# Mutating a nanobody against a Pseudonocardiaceae helix-turn-helix protein

The target, a helix-turn-helix protein from Pseudonocardiaceae (possibly one domain of it): MSQNLDEFAGNSAADADQARIDAEDCGRLIEVARTEKGWSRTHLAETAGVPETEVIAFEEGRTSPVEPMLSTLLQAMGHI

The starting nanobody, numbered sequentially rather than by an antibody scheme: QVQLQESGGGLVQAGGSLTLSCAVSGLTVSFFSMGWFRQAPGKEREFVAAITAIRGDTYYTDSVKGRFTISRDNAKNTVFLQMNSLKPEDTAVYYCAAQVVIRGRTIDQQDFYDYWGQGTQVTVSS

Predicted complex (target, then binder):
């Protein structure tokens, strides 16, 4: 499923800004958790069973913060 | 298995203070947004307070601002609600809840919380 900025009538710039903030917050959460364990992005990706490019994009806030990626990464690190 | 267990409720006179605790197992509280909700007799459950994952920003419903404080102790994996200047209108069952996905616009919406405690009764007498 994909979502674009005009999917909701009224062209919500505030919703787009909030999505960016949420993505950055989720990415920072994963980076903090990963670095606390001393793990590389490669190790997290291998443990979680996802491509390293997806971990990089997620940590950099370039990925929509939709499930199940956040839960998958936290679970790989033992936080859930 | 994720478990949230509230405690610290009871009977208190108006103007008094009470501290609620939410002991959490099965998740690390600092990585989740945590919230308190309450349900008074005959009313729908309503948002009280929340603290965000990582940053720890706090949010409160208007009726409790300046009187209630949400906090967390990461070493104890526990969330607290300090309630001061209590009023009879604060009488309710108070619930602790956890939100897995960080969504800033839904911090006050119960439908976006994934895990819930069983609640603790707070009764404020006049």

Every structure and reported effect here is a computed prediction, not a measurement.

## Round 1: Y115S

Tyr115, in the binder's CDR3, packs against target Ile80. Compared with the starting design, the Y115S variant is predicted to bind about the same.

Serine makes no lasting contact, but the binder shifts and its Arg103 meets target Leu70, which may offset the lost ring. The starting sequence remains the working design.

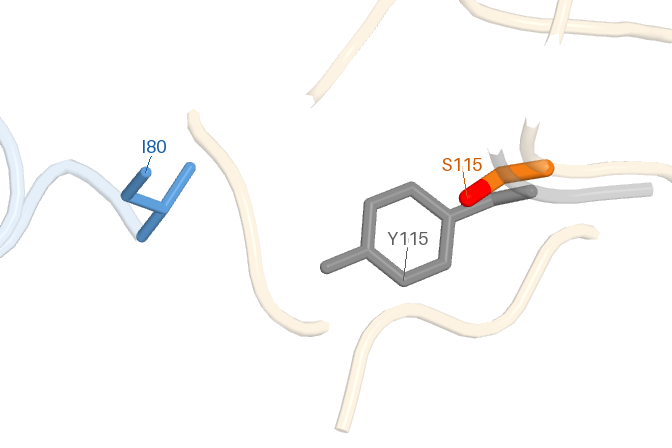
Y115S beside target Ile80, with the old side chain in gray, the new one in orange and the target in blue. Each close-up shows one of several predicted models, with close polar atoms joined by dashes; the text follows the consensus of the predictions, so the two can differ.

## Round 2: F31G and F32R

In CDR1, Phe31 lies against target Leu29, Ala33 and His79, and Phe32 against target Leu74 and Ile80. If the binder takes on F31G and F32R, its engagement is expected to be severely impaired.

The variant cannot be placed reliably on the target. Removing one ring and replacing the other with a charge probably suits this largely nonpolar surface poorly. Both mutations are dropped.

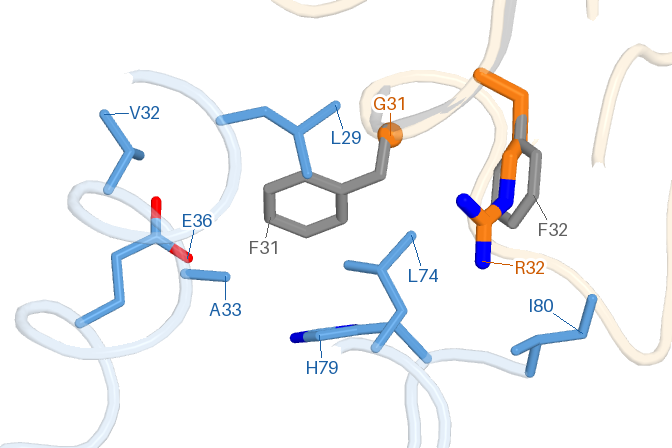
F31G and F32R laid onto the earlier pose, near target Leu29, Ala33, Leu74, His79 and Ile80.

## Round 3: F31N and G104A

Binder Phe31 covers target Leu29, Ala33 and His79, while the backbone of Gly104 in CDR3 hydrogen-bonds to target Asp22. Compared with the working design, F31N with G104A produces looser predicted binding.

Again no dependable pose emerges. The small, polar asparagine is probably a poor substitute for the ring, though the alanine may also contribute. Neither is kept.

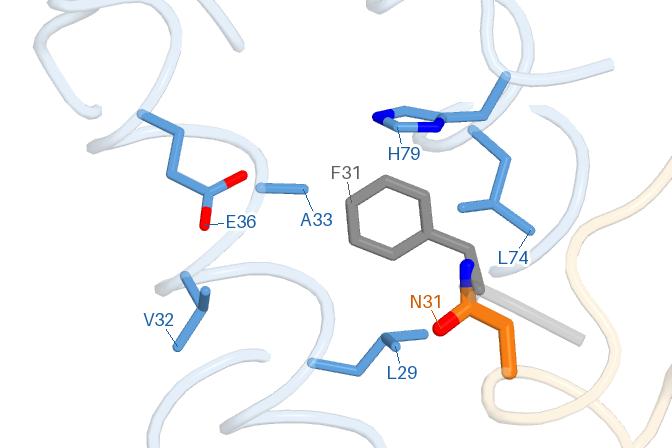
F31N among target residues including Leu29, Ala33, Glu36 and His79.

## Round 4: I102V and G104I

Both mutations fall in CDR3, where Ile102 rests on target Cys26 and Leu29 and Gly104 makes its backbone hydrogen bond to target Asp22. The predicted consequence of I102V with G104I is greatly strengthened binding, and both enter the working design.

Val102 packs only against target Leu29, and Ile104 has no steady partner. The binder settles differently, however: Arg103 forms a salt bridge with target Asp22, Val101 reaches target Val66, and Ile54 moves from target Leu29 to Val32. In exchange, binder Phe31 leaves target Leu29, and binder Arg55 loses its salt bridge to target Asp25. Replacing a flexible glycine may favor a better-fitting loop shape, but neither mutation can be credited alone.

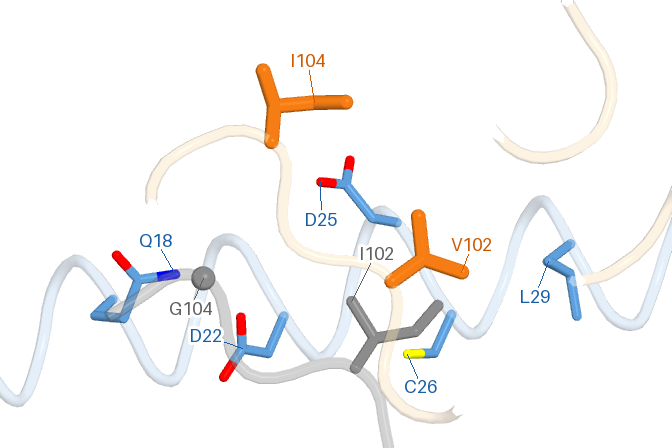
I102V and G104I with target Gln18, Asp22, Asp25, Cys26 and Leu29.

## Round 5: F31Y and I54L

Binder Phe31 now sits on target Ala33 and His79, and Ile54 in CDR2 touches target Val32. F31Y with I54L greatly improves predicted affinity, and both are carried forward.

Tyr31 keeps the ring's contacts and adds a hydrogen bond to target Glu36, a natural partner for its hydroxyl. Leu54, branched farther from the backbone than isoleucine, spans target Leu29 and Val32. Either addition could explain the gain, and they may act together.

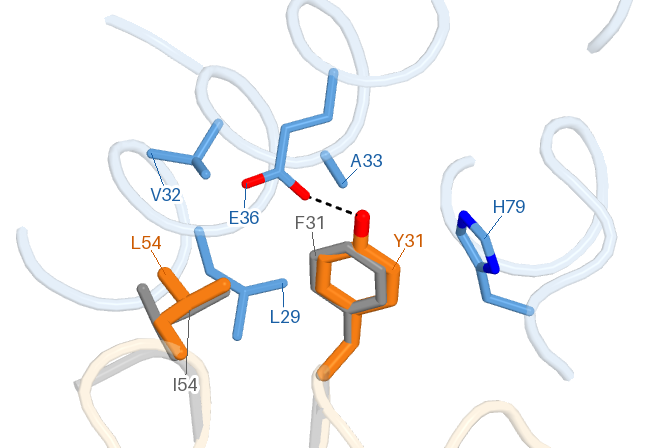
F31Y and I54L with target Leu29, Val32, Ala33, Glu36 and His79.

## Round 6: G26T and V102K

Gly26 in CDR1 grazes target His79 and Ile80, and binder Val102 now only brushes target Asp22, Asp25, Cys26 and Leu29. Against the working design, the variant with G26T and V102K is predicted to bind far more weakly.

Thr26 lightly touches target Gly78 and His79, while Lys102 packs against target Asp25 and forms a salt bridge with it. However, packing is lost between binder Leu27 and target Ile80, and between binder Arg103 and target Asp22. The new charge pair apparently cannot repay these losses, and the variant is set aside.

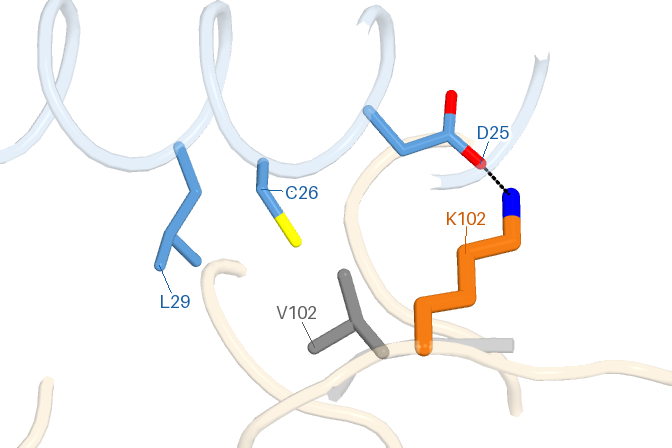
V102K with target Asp25, Cys26 and Leu29.

## Round 7: I107S

Ile107 in CDR3 has no consistent contact with the target. If the binder takes on I107S, its engagement is predicted to be badly impaired.

Serine finds no partner either. The binder moves, bringing its Ile104 onto target Asp25 while its Leu27 and Tyr115 both leave target Ile80. Ile107 may support the loop's shape through packing within the nanobody, and it stays.

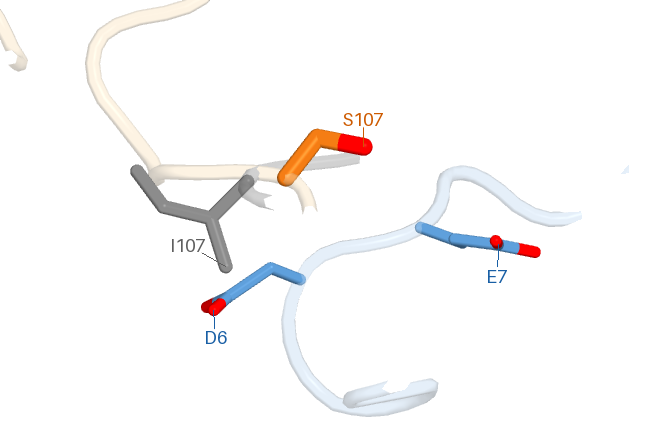
I107S, with the old binder laid onto the new pose and target Asp6 and Glu7 drawn.

## Round 8: Y31S

Binder Tyr31 packs against target Ala33 and His79 and hydrogen-bonds to target Glu36. Compared with the working design, Y31S produces much looser modelled binding.

No trustworthy pose is found. Serine keeps a hydroxyl but lacks the ring's surface and reach, which suggests that a hydroxyl alone is not enough here. The tyrosine is retained.

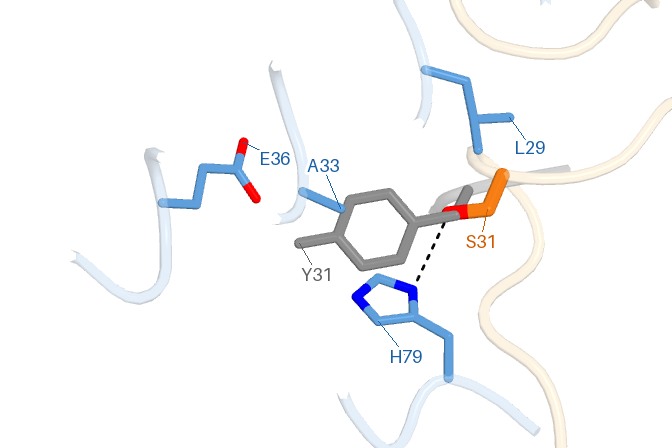
Y31S with target Leu29, Ala33, Glu36 and His79.

## Round 9: L27I and F32L

In CDR1, Leu27 contacts target Ile80, and Phe32 lies against target Leu74, His79 and Ile80. The expected consequence of L27I with F32L is sharply weakened binding.

The variant's placement is too uncertain to assign contacts. Both replacements are still hydrophobic, so shape or aromatic character probably matters at one or both positions. Neither is adopted.

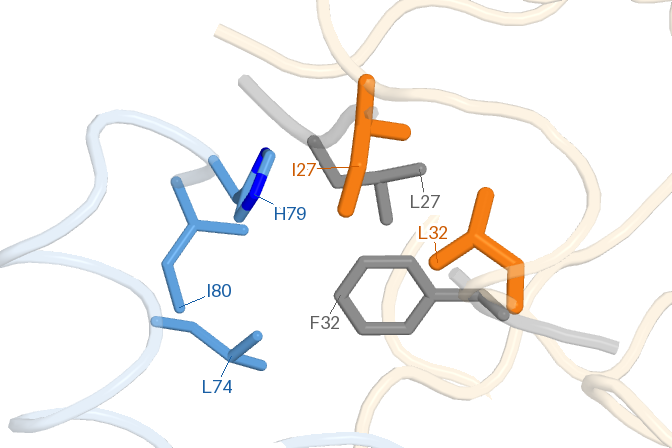
F32L and L27I with target Leu74, His79 and Ile80.

## Round 10: S33P

Ser33 follows the two aromatic residues of CDR1 and makes no stable target contact. S33P greatly weakens predicted affinity.

The complex has no reliable arrangement. Proline restricts the backbone and removes an amide hydrogen, so it may distort the stretch that presents the rings. Serine stays.

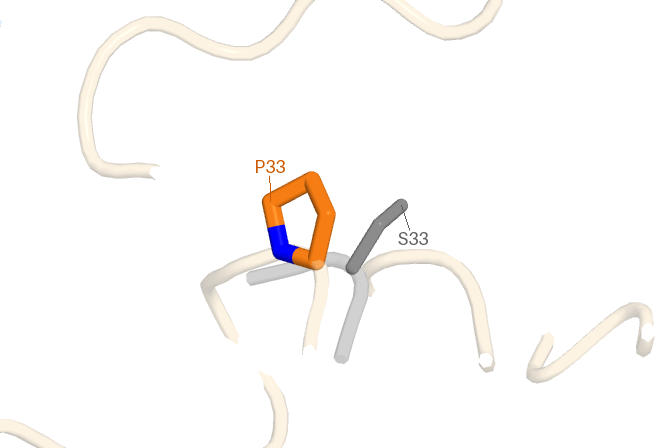
S33P, with no target residue close enough to draw.

## Round 11: A53T and Y115P

Ala53 in CDR2 just reaches target Leu29, and binder Tyr115 leans on target Ile80. Relative to the working design, the variant with A53T and Y115P is expected to bind much more weakly.

Thr53 still only skims target Leu29, while Pro115 makes no steady contact and binder Leu27 also loses target Ile80. Since serine was tolerated at 115 in the starting design, proline's backbone constraint or threonine's bulk seems a likelier cause than the missing ring alone. Both are discarded.

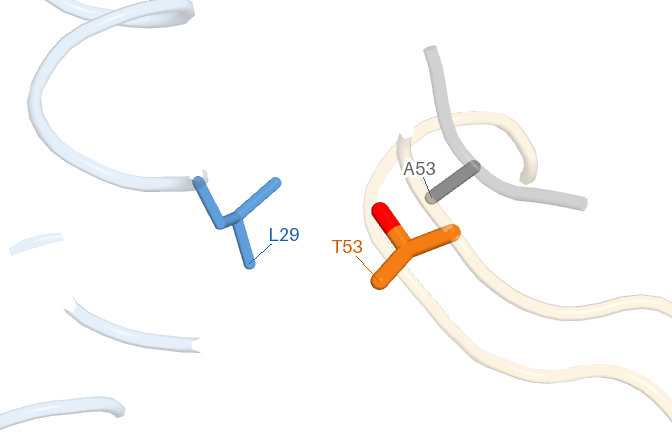
A53T beside target Leu29.

## Round 12: G26Y and V100A

Binder Gly26 borders target His79 and Ile80, and Val100 in CDR3 lightly touches target Glu67, Leu70, Ser71 and Ile80. With G26Y and V100A, the binder's engagement is predicted to suffer heavily.

Tyr26 makes only the same faint contacts as glycine, and Ala100 grazes just target Glu67 and Leu70. The binder repositions and its Val101 loses target Val66. Either mutation could drive that movement, and neither is kept.

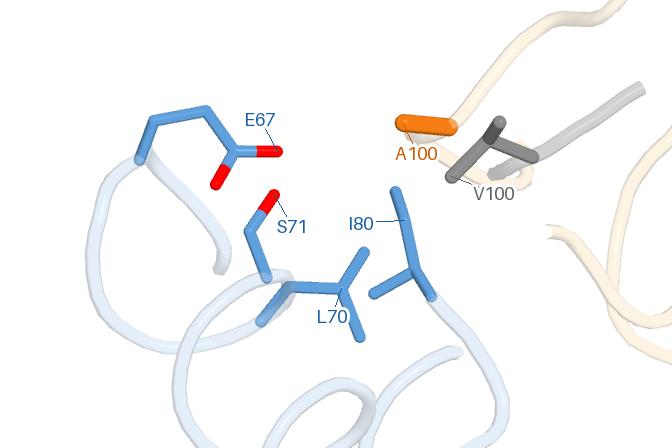
V100A with target Glu67, Leu70, Ser71 and Ile80.

## Round 13: L27F and V100L

These mutations enlarge two binder residues near target Ile80: Leu27, which packs against it, and Val100, which brushes it. L27F with V100L produces far looser computed binding than the working design.

There is no dependable pose to inspect. Crowding around target Ile80 is a plausible but unconfirmed cause, and the working design is unchanged.

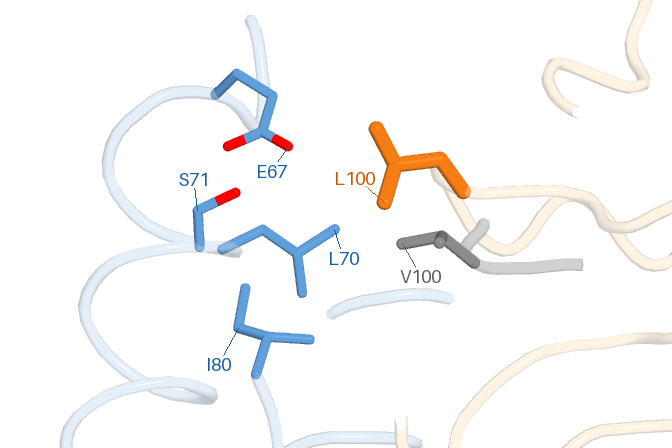
V100L with target Glu67, Leu70, Ser71 and Ile80.

## Round 14: G26F and R105Y

Binder Gly26 has marginal contact with target His79 and Ile80, as does Arg105 in CDR3 with target Gln18 and Ile21. The modelled consequence of G26F with R105Y is much weaker binding.

Phe26 only grazes target Ile80. In a shifted pose, Tyr105 packs against target Gln18 and binder Val102 against target Cys26. However, binder Val101 leaves target Val66, and binder Arg103 loses its salt bridge to target Asp22. These losses may outweigh the new packing, and the pair is dropped.

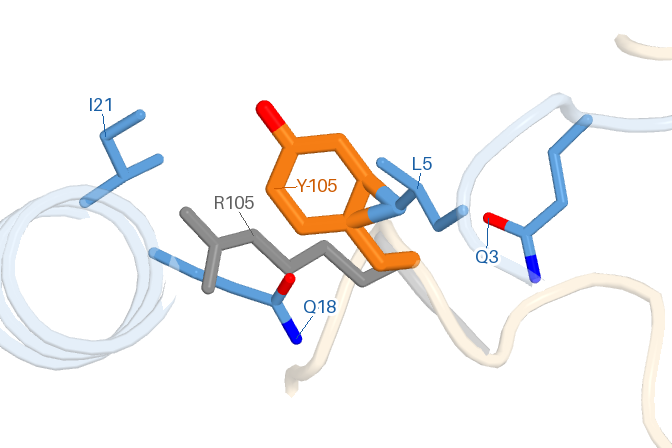
R105Y, with the old binder laid onto the new pose, near target Gln3, Leu5, Gln18 and Ile21.

## Round 15: V100A

This round shortens only binder Val100, which skims target Glu67, Leu70, Ser71 and Ile80. V100A greatly weakens predicted affinity and is not kept.

Alanine retains the first three light contacts and loses the one with Ile80, too small a change to readily explain the result. Valine may brace CDR3 from within. This mutation alone could account for the drop in round 12, leaving the effect of G26Y unknown.

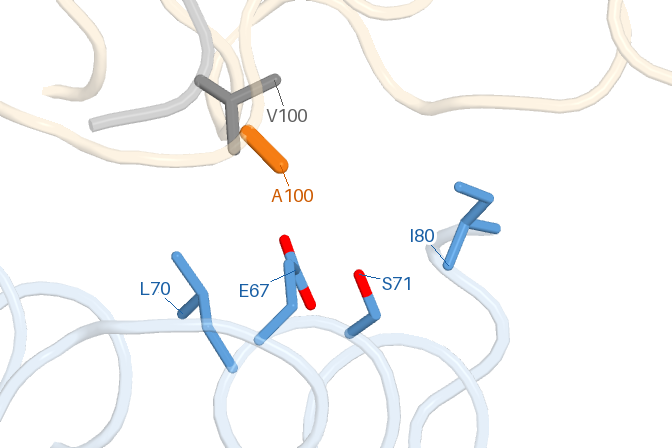
V100A beside target Glu67, Leu70, Ser71 and Ile80.

## Round 16: V29I

Binder Val29 lies in CDR1 and has no persistent target contact. Compared with the working design, the V29I variant is predicted to bind more tightly, so the mutation is kept.

Ile29 has no steady target contact either, so the contacts do not explain the gain. The extra carbon may improve packing beneath the loop.

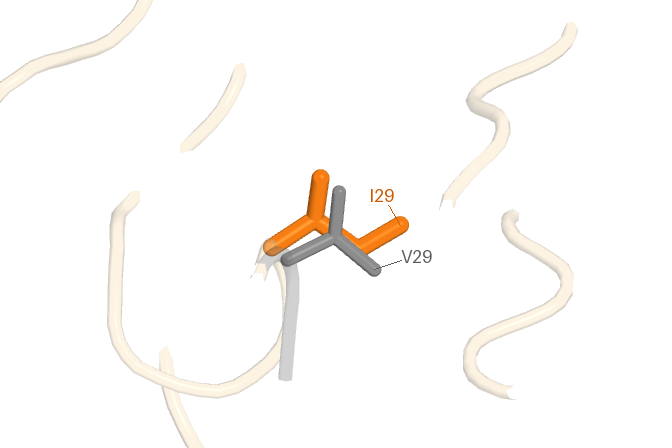
V29I, with no target residue near enough to be shown.

## The best design and what the target wants

The best design carries V29I, F31Y, I54L, I102V and G104I, and is predicted to bind far better than the start, with a confidently modelled interface.

Its sequence: QVQLQESGGGLVQAGGSLTLSCAVSGLTISYFSMGWFRQAPGKEREFVAAITALRGDTYYTDSVKGRFTISRDNAKNTVFLQMNSLKPEDTAVYYCAAQVVVRIRTIDQQDFYDYWGQGTQVTVSS

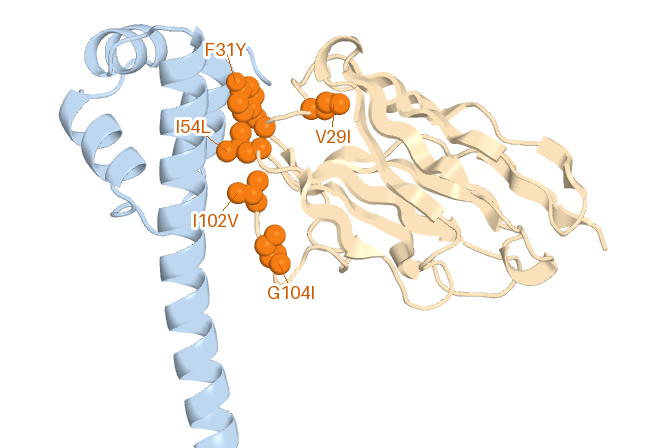
The whole final complex, with the target in pale blue, the binder in pale orange and side chains that differ from the start as orange spheres.

The predictions favor a CDR1 that covers the target's C-terminal end and the adjoining helical surface. Binder Tyr31 supplies a ring for target Ala33 and His79 and a hydrogen bond to target Glu36. Binder Phe32 covers target Leu74, His79 and Ile80, while binder Thr28 packs against target His79 and hydrogen-bonds to it, including backbone to backbone. Binder Leu27 and Tyr115 also meet target Ile80, although the latter's ring appears dispensable in the starting design.

Elsewhere, they favor medium-sized aliphatic side chains on the binder: Leu54 on target Leu29 and Val32, Val101 on target Val66 and Glu67, and Val102 on target Asp25 and Leu29. Binder Arg103 provides a positive charge for target Asp22 and joins binder Arg105 against target Gln18. Binder Ile29, Val100 and Ile107 are preferred over the alternatives tried despite little or no target contact, possibly because they support the loops.

In the binder, the predictions argue against small residues at 31, proline at 33, alanine at 100 and serine at 107. Replacing Gly26, Leu27 or Phe32 also fares poorly, though each is changed only alongside another mutation. A new salt bridge or ring contact is not favored when established contacts are lost along with it.